Review of a minibinder against a DUF4274 domain-containing protein

The binder covered a mostly helical surface of its target, a DUF4274 domain-containing protein from Bacteroidota, where nonpolar side chains lay among many glutamates. Nothing was measured in a laboratory: every structure and outcome here was computed.

Target sequence: MKFVSEKDIDATIEALENYSDEQYEQQMEAFAEAQPVIFAWLFSEEFELLTEDERGYLQYLALIAWKSNEKVNGPVGAVSEDEIGEAEEKNYAMLEATTAKKFRDRLNPFFEETSQEDLLAFAEDAVLESEDDPDAIVSKEGREPIFIAIKTLIDVLTGVRVIECLGV

Starting binder, 66 residues: YLEFMLKLFIKLMAAQRQRIVDAEAQGGEEGEAIKKEAEELLALQQRAYDNVLPWYIEQLARENNQ

The two are predicted to dock like this:
Amino acid sequence: MKFVSEKDIDATIEALENYSDEQYEQQMEAFAEAQPVIFAWLFSEEFELLTEDERGYLQYLALIAWKSNEKVNGPVGAVSEDEIGEAEEKNYAMLEATTAKKFRDRLNPFFEETSQEDLLAFAEDAVLESEDDPDAIVSKEGREPIFIAIKTLIDVLTGVRVIECLGV
Amino acid sequence: YLEFMLKLFIKLMAAQRQRIVDAEAQGGEEGEAIKKEAEELLALQQRAYDNVLPWYIEQLARENNQ
């Protein structure tokens, strides 16, 4: 897997910001067709405790991560439900193992582990905007599930390609 | 947005139902494997649809109470 840089991520965001509502929906349809299991998971009852705005934001962040990776690394094979579950369980266990008081500091182990530091920083920045902004979309309660969901997405989309490259 | 997502899941589920029909026509071990895979994905998509539907109904109710 090639590294997905902040530049690649920023280009994806800029493109999406210039889309009409119809163009944005077309991108969501493309995502759903490429990764039908991931897409169904993002709309599942797992995220029912998030607010309506947080759910939409999660879906938006997921689209950016998927689209950025697809642009850099090309299409990835459809991810299975088991792969998502395994990655998610690992990520929650890793997050729960930390005892840091600040949420940002609880994320340090993830940055030590990752080969996709810029994608992970994108996820971190997205959920931490609420730290000092009472009007932010992501609540204190939403930070963990949204970050873990995007981290899990990054893992399943990039980990398969990285493993394949190493195995050559 | 929610309306679009419900329509999208309906479309995706229809595609899986067609895949099941085609797999049954093909038959054999390969056909059975494809059918099983399509049925599992259809179930996931149905659960997602069922999860989104109450949100859409709630949104419509708020609009009607305006």
């Amino acid at each position: 897997m090639k590294f997905v840089s902040e530049k690649d991520i920023d280009a994806t965001i800029e493109a999406l910001e210039n889309y009409s509502d119809e163009q944005y929906e077309q991108q969501m349809e493309a995502f759903a067709e490429a990764q039908p299991v991931i897409f169904a998971w993002l709309f599942s009852e797992e995220f029912e405790l998030l607010t309506e705005d947080e759910r939409g934001y999660l879906q938006y962040l997921a689209l950016i991560a998927w689209k950025s990776n697809e642009k850099v690394n090309g299409p990835v094979g459809a991810v299975s439900e088991d792969e998502i579950g395994e990655a998610e369980e690992k990520n929650y266990a890793m997050l729960e193992a930390t005892t840091a008081k600040k949420f940002r500091d609880r994320l340090n182990p993830f940055f030590e582990e990752t080969s996709q530091e810029d994608l992970l920083a994108f996820a971190e920045d997205a959920v931490l905007e609420s730290e000092d902004d009472p009007d932010a979309i992501v609540s204190k309660e939403g930070r963990e599930p949204i970050f873990i969901a995007i981290k899990t997405l990054i893992d399943v989309l990039t980990g398969v390609r990285v493993i394949e490259c190493l195995g050559v | 947005y929610l309306e679009f997502m419900l329509k999208l899941f309906i479309k995706l589920m229809a595609a899986q139902r067609q895949r099941i029909v085609d797999a049954e026509a093909q038959g054999g071990e390969e056909g059975e494997a494809i059918k099983k895979e399509a049925e599992e994905l259809l179930a996931l998509q149905q659960r997602a649809y069922d999860n989104v539907l109450p949100w859409y109904i709630e949104q419509l109710a708020r609009e009607n109470n305006q």

The binder met the target with two helices. The first lay against target Glu25, Met28, Glu29, Phe39, Ala40 and Phe43, and the second ran from target Pro36 and Glu81 past Phe43 to Glu52 and Arg55. Each round was compared with the parent, meaning the best design up to that point, and only improvements were carried forward. All replacements were in the binder.

In round 1, with p.Glu40Arg, the predicted hold on the target was essentially unchanged. Binder Glu40, in the second helix, had no stable partner, while arginine formed salt bridges with target Glu81 and Asp82. These brought no clear benefit, perhaps because exposed charges are already well served by water.

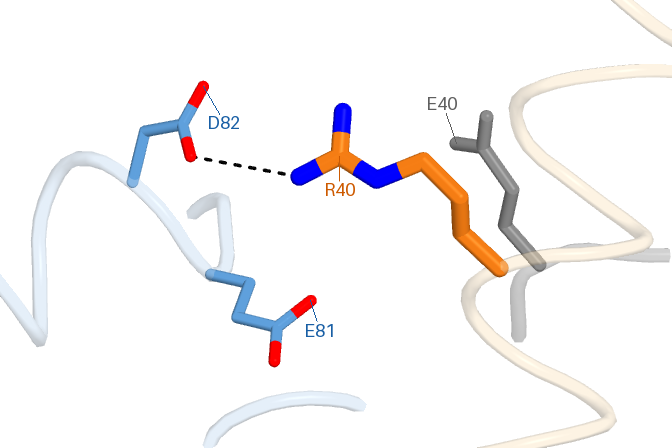
The p.Glu40Arg replacement, with the old side chain gray, the new one orange, and target Glu81 and Asp82 blue. Only one of the repeated predictions is pictured each time, with dashes for its possible hydrogen bonds; only those that persist from model to model count as bonds in the text.

According to the structural model, p.Leu2Val in round 2 left binding unaffected. Neither side chain engaged the target consistently from this early position in the first helix. Binder Leu44 picked up a contact with target Ala40, to no evident advantage.

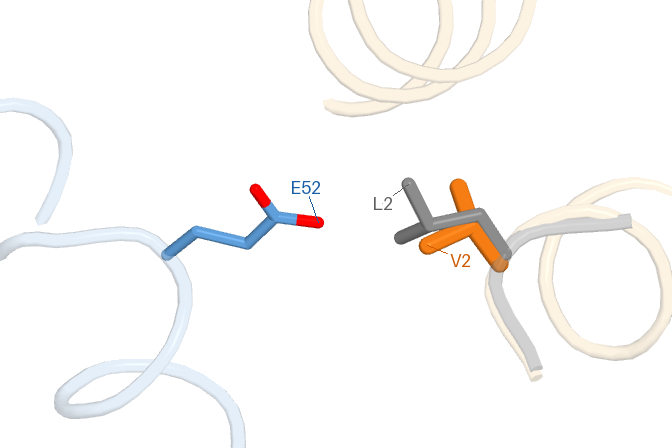
The p.Leu2Val replacement, with target Glu52.

The round 3 variant, p.Leu2Lys + p.Ala48Gln + p.Arg62Val, was predicted to bind less avidly than the parent. In the parent's second helix, Ala48 had rested on target Ala40 and Phe43, and Arg62 had paired with target Glu52. Glutamine may have crowded the first site, and valine cannot form a salt bridge, but the variant could not be placed reliably and the cause stayed unresolved.

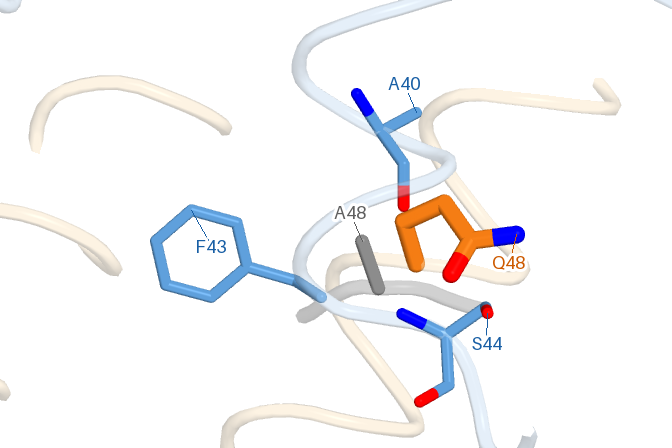
The p.Ala48Gln replacement, with target Ala40, Phe43 and Ser44.

Honestly, the round 4 mutant, p.Phe9Tyr + p.Lys11Glu + p.Leu12Gln, looked like a step backward in the prediction. In the first helix, binder Phe9 had contacted target Phe39, Ala40 and Phe43, Lys11 had paired with target Glu29, and Leu12 had grazed target Ala32 and Glu33. No dependable complex emerged. Added polarity and charge repulsion were both plausible causes.

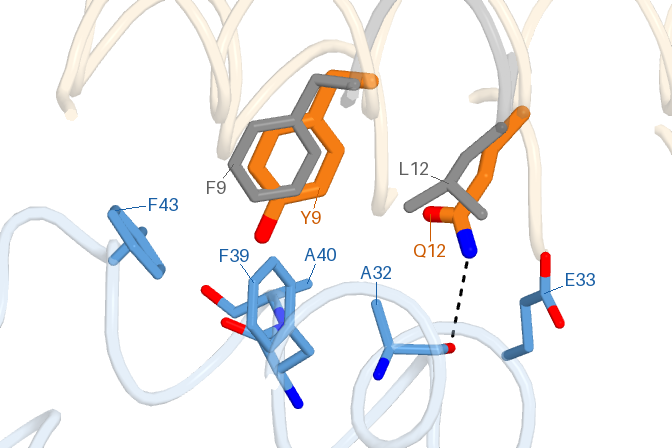
The p.Phe9Tyr + p.Leu12Gln replacements, with target Ala32, Glu33, Phe39, Ala40 and Phe43.

With p.Val52Ile in round 5, the modelled hold stayed about the same. Both side chains leaned on target Phe43 from the second helix, so the extra carbon appeared to be tolerated. Binder Leu12 also settled against target Ala32.

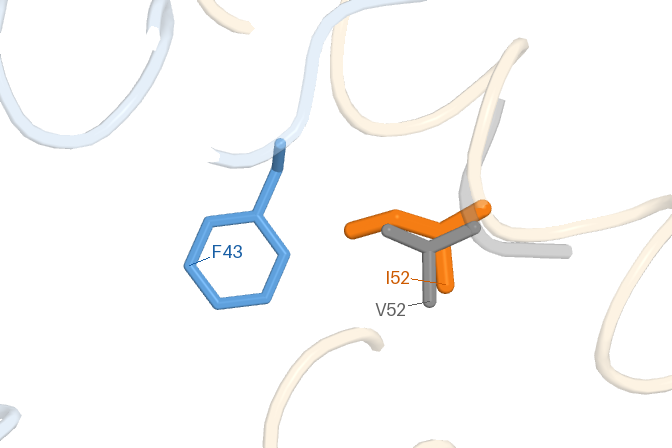
The p.Val52Ile replacement, with target Phe43.

The model indicated that p.Met5Arg + p.Leu8Tyr + p.Leu12Met decreased binding in round 6. From the first helix, binder Met5 had touched target Met28, Phe39 and Phe43, and Leu8 had touched target Glu29 and Phe39. A charge and a bulky polar ring may have suited that largely nonpolar patch poorly, although the binding arrangement was uncertain and the three effects could not be separated.

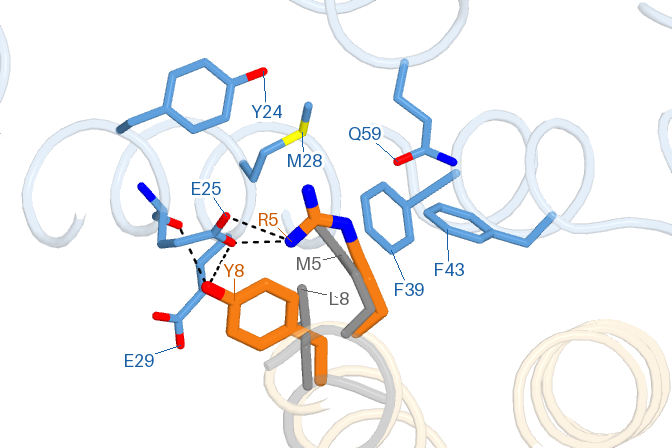
The p.Met5Arg + p.Leu8Tyr replacements, with target residues including Met28, Glu29, Phe39 and Phe43.

The p.Met5Ile variant of round 7 was expected to bind more avidly than the parent, and became the new parent. Isoleucine kept only the contact with target Phe43, but binder Phe4 now reached target Met28 and binder Leu8 reached target Ala32. The shorter, branched side chain may have let its neighbours sit closer.

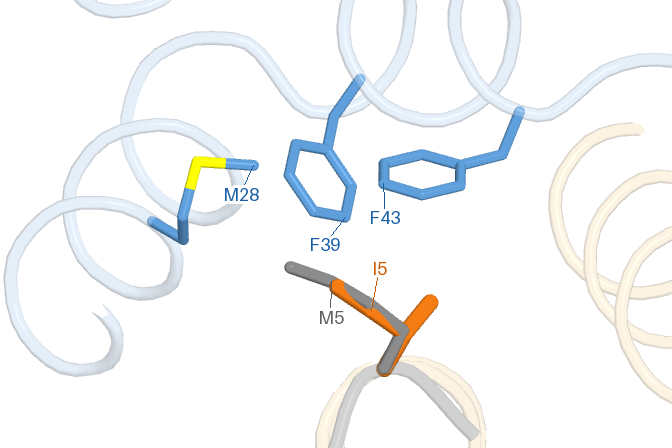
The p.Met5Ile replacement, with target Met28, Phe39 and Phe43.

Frankly, the p.Leu60Ile mutant of round 8 looked like a wash in the model. This position, late in the second helix, made no lasting target contact with either side chain.

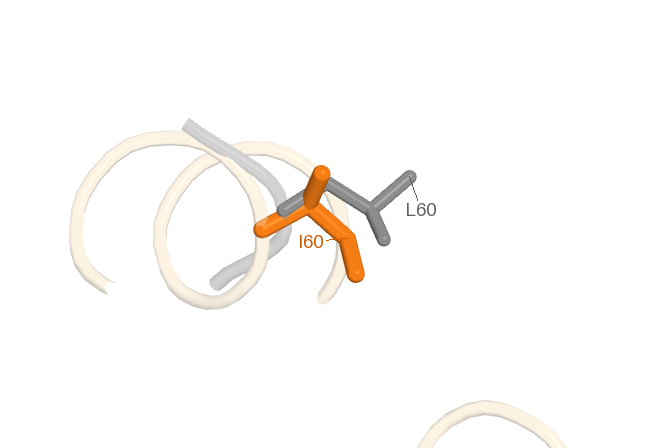
The p.Leu60Ile replacement, with no target residue near enough to draw.

With p.Leu42Ala in round 9, the computed hold was much as before. Neither residue engaged the target from this second-helix position, so leucine's bulk seemed dispensable.

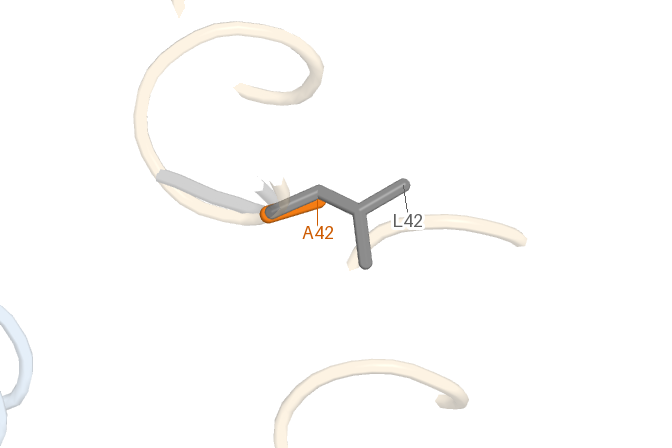
The p.Leu42Ala replacement, with no target residue within drawing range.

According to the model, p.Glu40Arg + p.Arg47Glu + p.Glu58Ala increased binding in round 10, and all three were carried forward. Binder Arg47, paired with target Glu45 at the start, was paired with target Glu81 in this parent. Arg40 took over that salt bridge, while Glu47 had no regular partner and position 58 had none before or after. Since p.Glu40Arg alone had been neutral in an earlier parent, the gain may have depended on the combination; the contacts did not explain it.

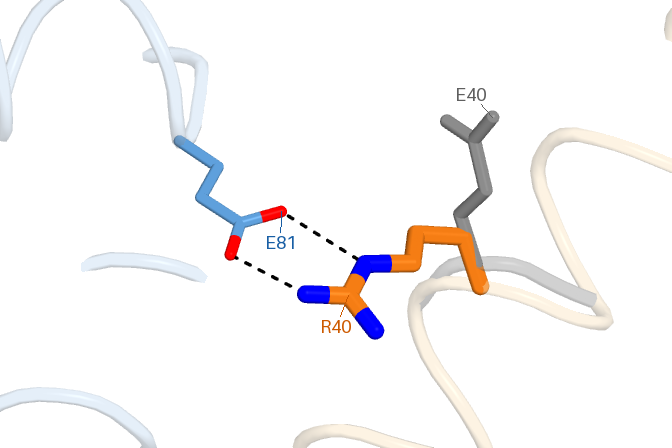
The p.Glu40Arg replacement, with target Glu81.

In round 11, the p.Leu41Asp variant was predicted to bind less avidly than the parent. Binder Leu41, in the second helix, had covered target Pro36 and Val37, whereas aspartate reached only Val37. A short, charged side chain was probably a poor match for these nonpolar residues.

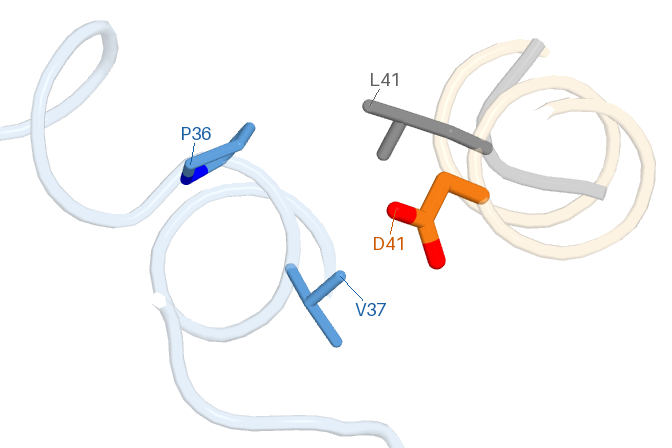
The p.Leu41Asp replacement, with target Pro36 and Val37.

The p.Phe4Met mutant of round 12 looked, as modelled, like a step backward. Methionine met the same target residues from the first helix, Glu25 and Met28, so no lost partner accounted for the result. A rigid, flat ring may have covered them better than a flexible chain.

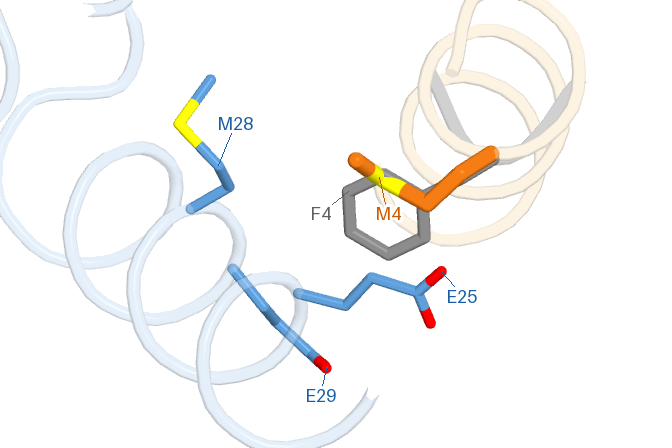
The p.Phe4Met replacement, with target Glu25, Met28 and Glu29.

With p.Leu12Asn in round 13, the predicted hold loosened sharply. Binder Leu12 had only brushed target Ala32 and Glu33, and asparagine still brushed Ala32, too small a difference to explain the loss. Asparagine is polar and a poor helix former, so it may have unsettled the first helix.

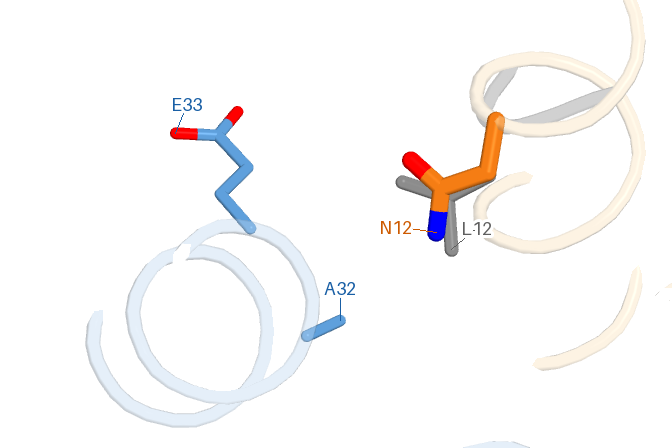
The p.Leu12Asn replacement, with target Ala32 and Glu33.

In the structural model, p.Phe9His decreased binding in round 14. Histidine stayed against target Phe39 and Phe43 but lost Ala40, and binder Asn51 lost its hydrogen bond to the backbone of target Ser44. The smaller, more polar ring apparently filled this site less well, with effects reaching the other helix.

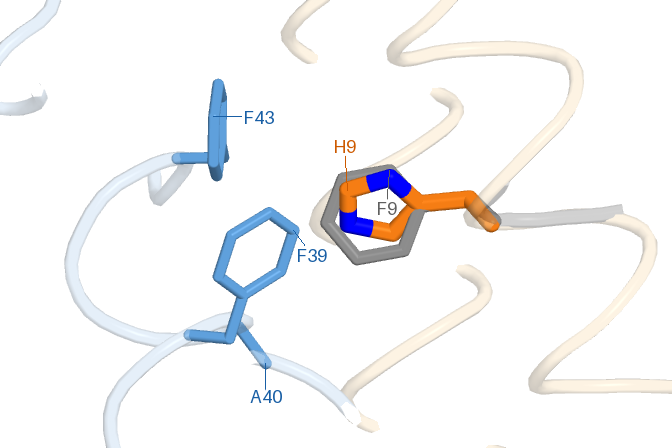
The p.Phe9His replacement, with target Phe39, Ala40 and Phe43.

The p.Leu8Ile variant of round 15 was expected to bind less avidly than the parent. Isoleucine retained target Glu29 and Phe39 but lost Ala32, and binder Phe4 parted from target Met28. These were the very contacts gained in round 7, suggesting that branching near the backbone here undid that closer fit.

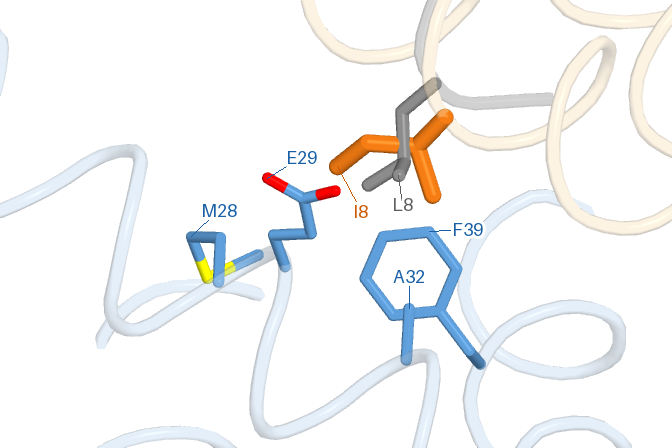
The p.Leu8Ile replacement, with target Met28, Glu29, Ala32 and Phe39.

Honestly, the round 16 mutant, p.Phe4Arg + p.Asn51Ala + p.Gln59Phe, looked like a large step backward in the prediction, and its placement was unreliable. It gave up the binder's Phe4 ring and the Asn51 side chain, which had hydrogen-bonded to the backbone of target Phe43 and Ser44. Binder Gln59 had no settled partner. Either loss could have mattered, but no replacement was isolated.

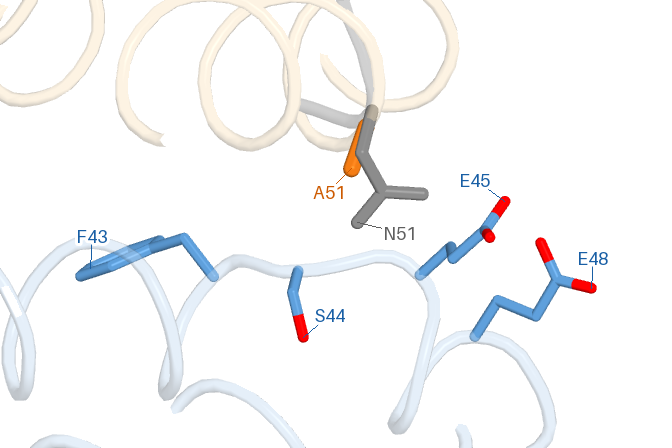
The p.Asn51Ala replacement, with the variant laid onto the parent's pose beside target Phe43, Ser44, Glu45 and Glu48.

With p.Trp55Gln in round 17, the predicted hold tightened, and the variant became the parent. Binder Trp55, in the second helix, had lain against target Arg55. Glutamine preserved that contact and added a hydrogen bond to the same residue, which probably explained the gain, since an amide oxygen is a good acceptor for arginine.

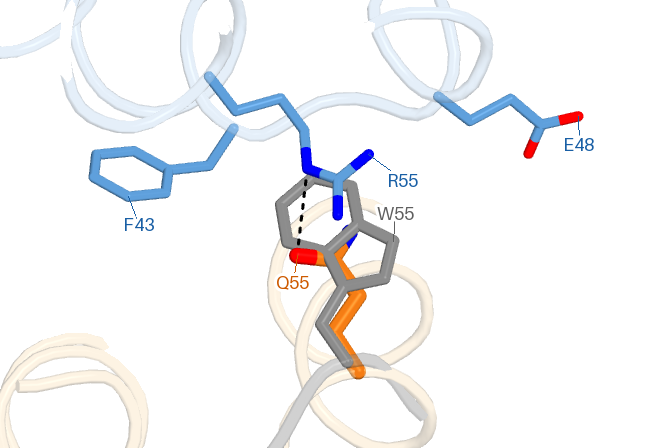
The p.Trp55Gln replacement, with target Phe43, Glu48 and Arg55.

According to the model, p.Phe9Val decreased binding in round 18. Where phenylalanine had spanned target Phe39, Ala40 and Phe43, valine scarcely reached Phe39. Binder Leu12 gained a contact with target Phe39 but apparently could not make up for the missing ring.

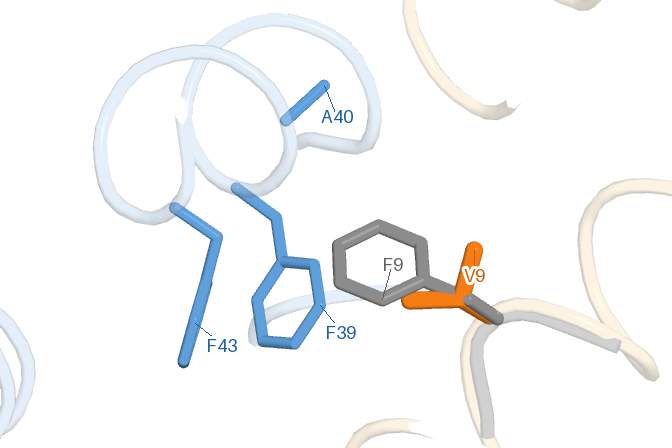
The p.Phe9Val replacement, with target Phe39, Ala40 and Phe43.

The round 19 variant, p.Phe4Asn + p.Ala48Leu + p.Gln55Arg, was predicted to bind far less avidly than the parent. It removed the ring that had covered target Glu25 and Met28, added bulk where alanine had met target Ala40 and Phe43, and put a positive charge where glutamine had bonded to target Arg55. Without a trustworthy structure, each remained only a possible cause.

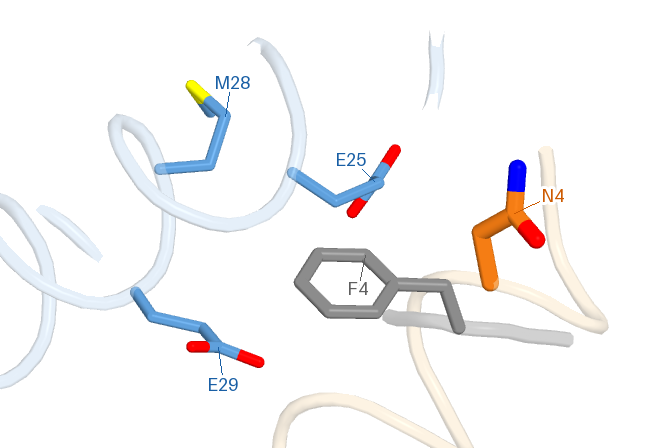
The p.Phe4Asn replacement, with target Glu25, Met28 and Glu29.

The best design overall came from round 17 and carried p.Met5Ile + p.Glu40Arg + p.Arg47Glu + p.Trp55Gln + p.Glu58Ala. It was predicted to bind far better than the starting design, with a confidently modelled interface.

Final sequence: YLEFILKLFIKLMAAQRQRIVDAEAQGGEEGEAIKKEAERLLALQQEAYDNVLPQYIAQLARENNQ

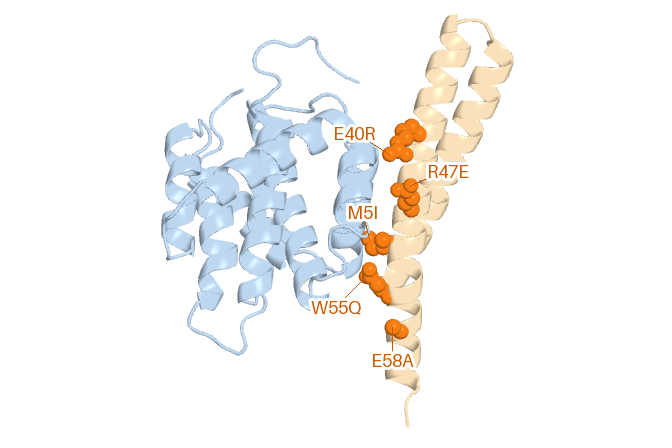
The whole final complex, with the target pale blue, the binder pale orange, and side chains that differ from the start as orange spheres.

The predictions favored a closely fitted nonpolar face over target Met28, Ala32, Phe39, Ala40 and Phe43. On the binder, that meant phenylalanine at positions 4 and 9, isoleucine at 5, and leucine at 8 and at the lightly engaged position 12, with another leucine at 41 over target Pro36 and Val37. Valine and isoleucine served about equally at 52. Around this core, the favored design set Gln55 against target Arg55 and, in company with Glu47 and Ala58, Arg40 against target Glu81. It also kept the small Ala48, the hydrogen-bonding Asn51, and the salt bridges from Lys11 and Arg62 to target Glu29 and Glu52, although none of these was tested alone. Binder Tyr1, bonded to target Gln59, was never varied.

The predictions argued against smaller or more polar residues at binder positions 4, 9, 12 and 41, against even the change to isoleucine at 8 and, less certainly, against bulk at 48. The single nonpolar replacements at 2, 42 and 60, which lacked lasting target contacts, made little predicted difference.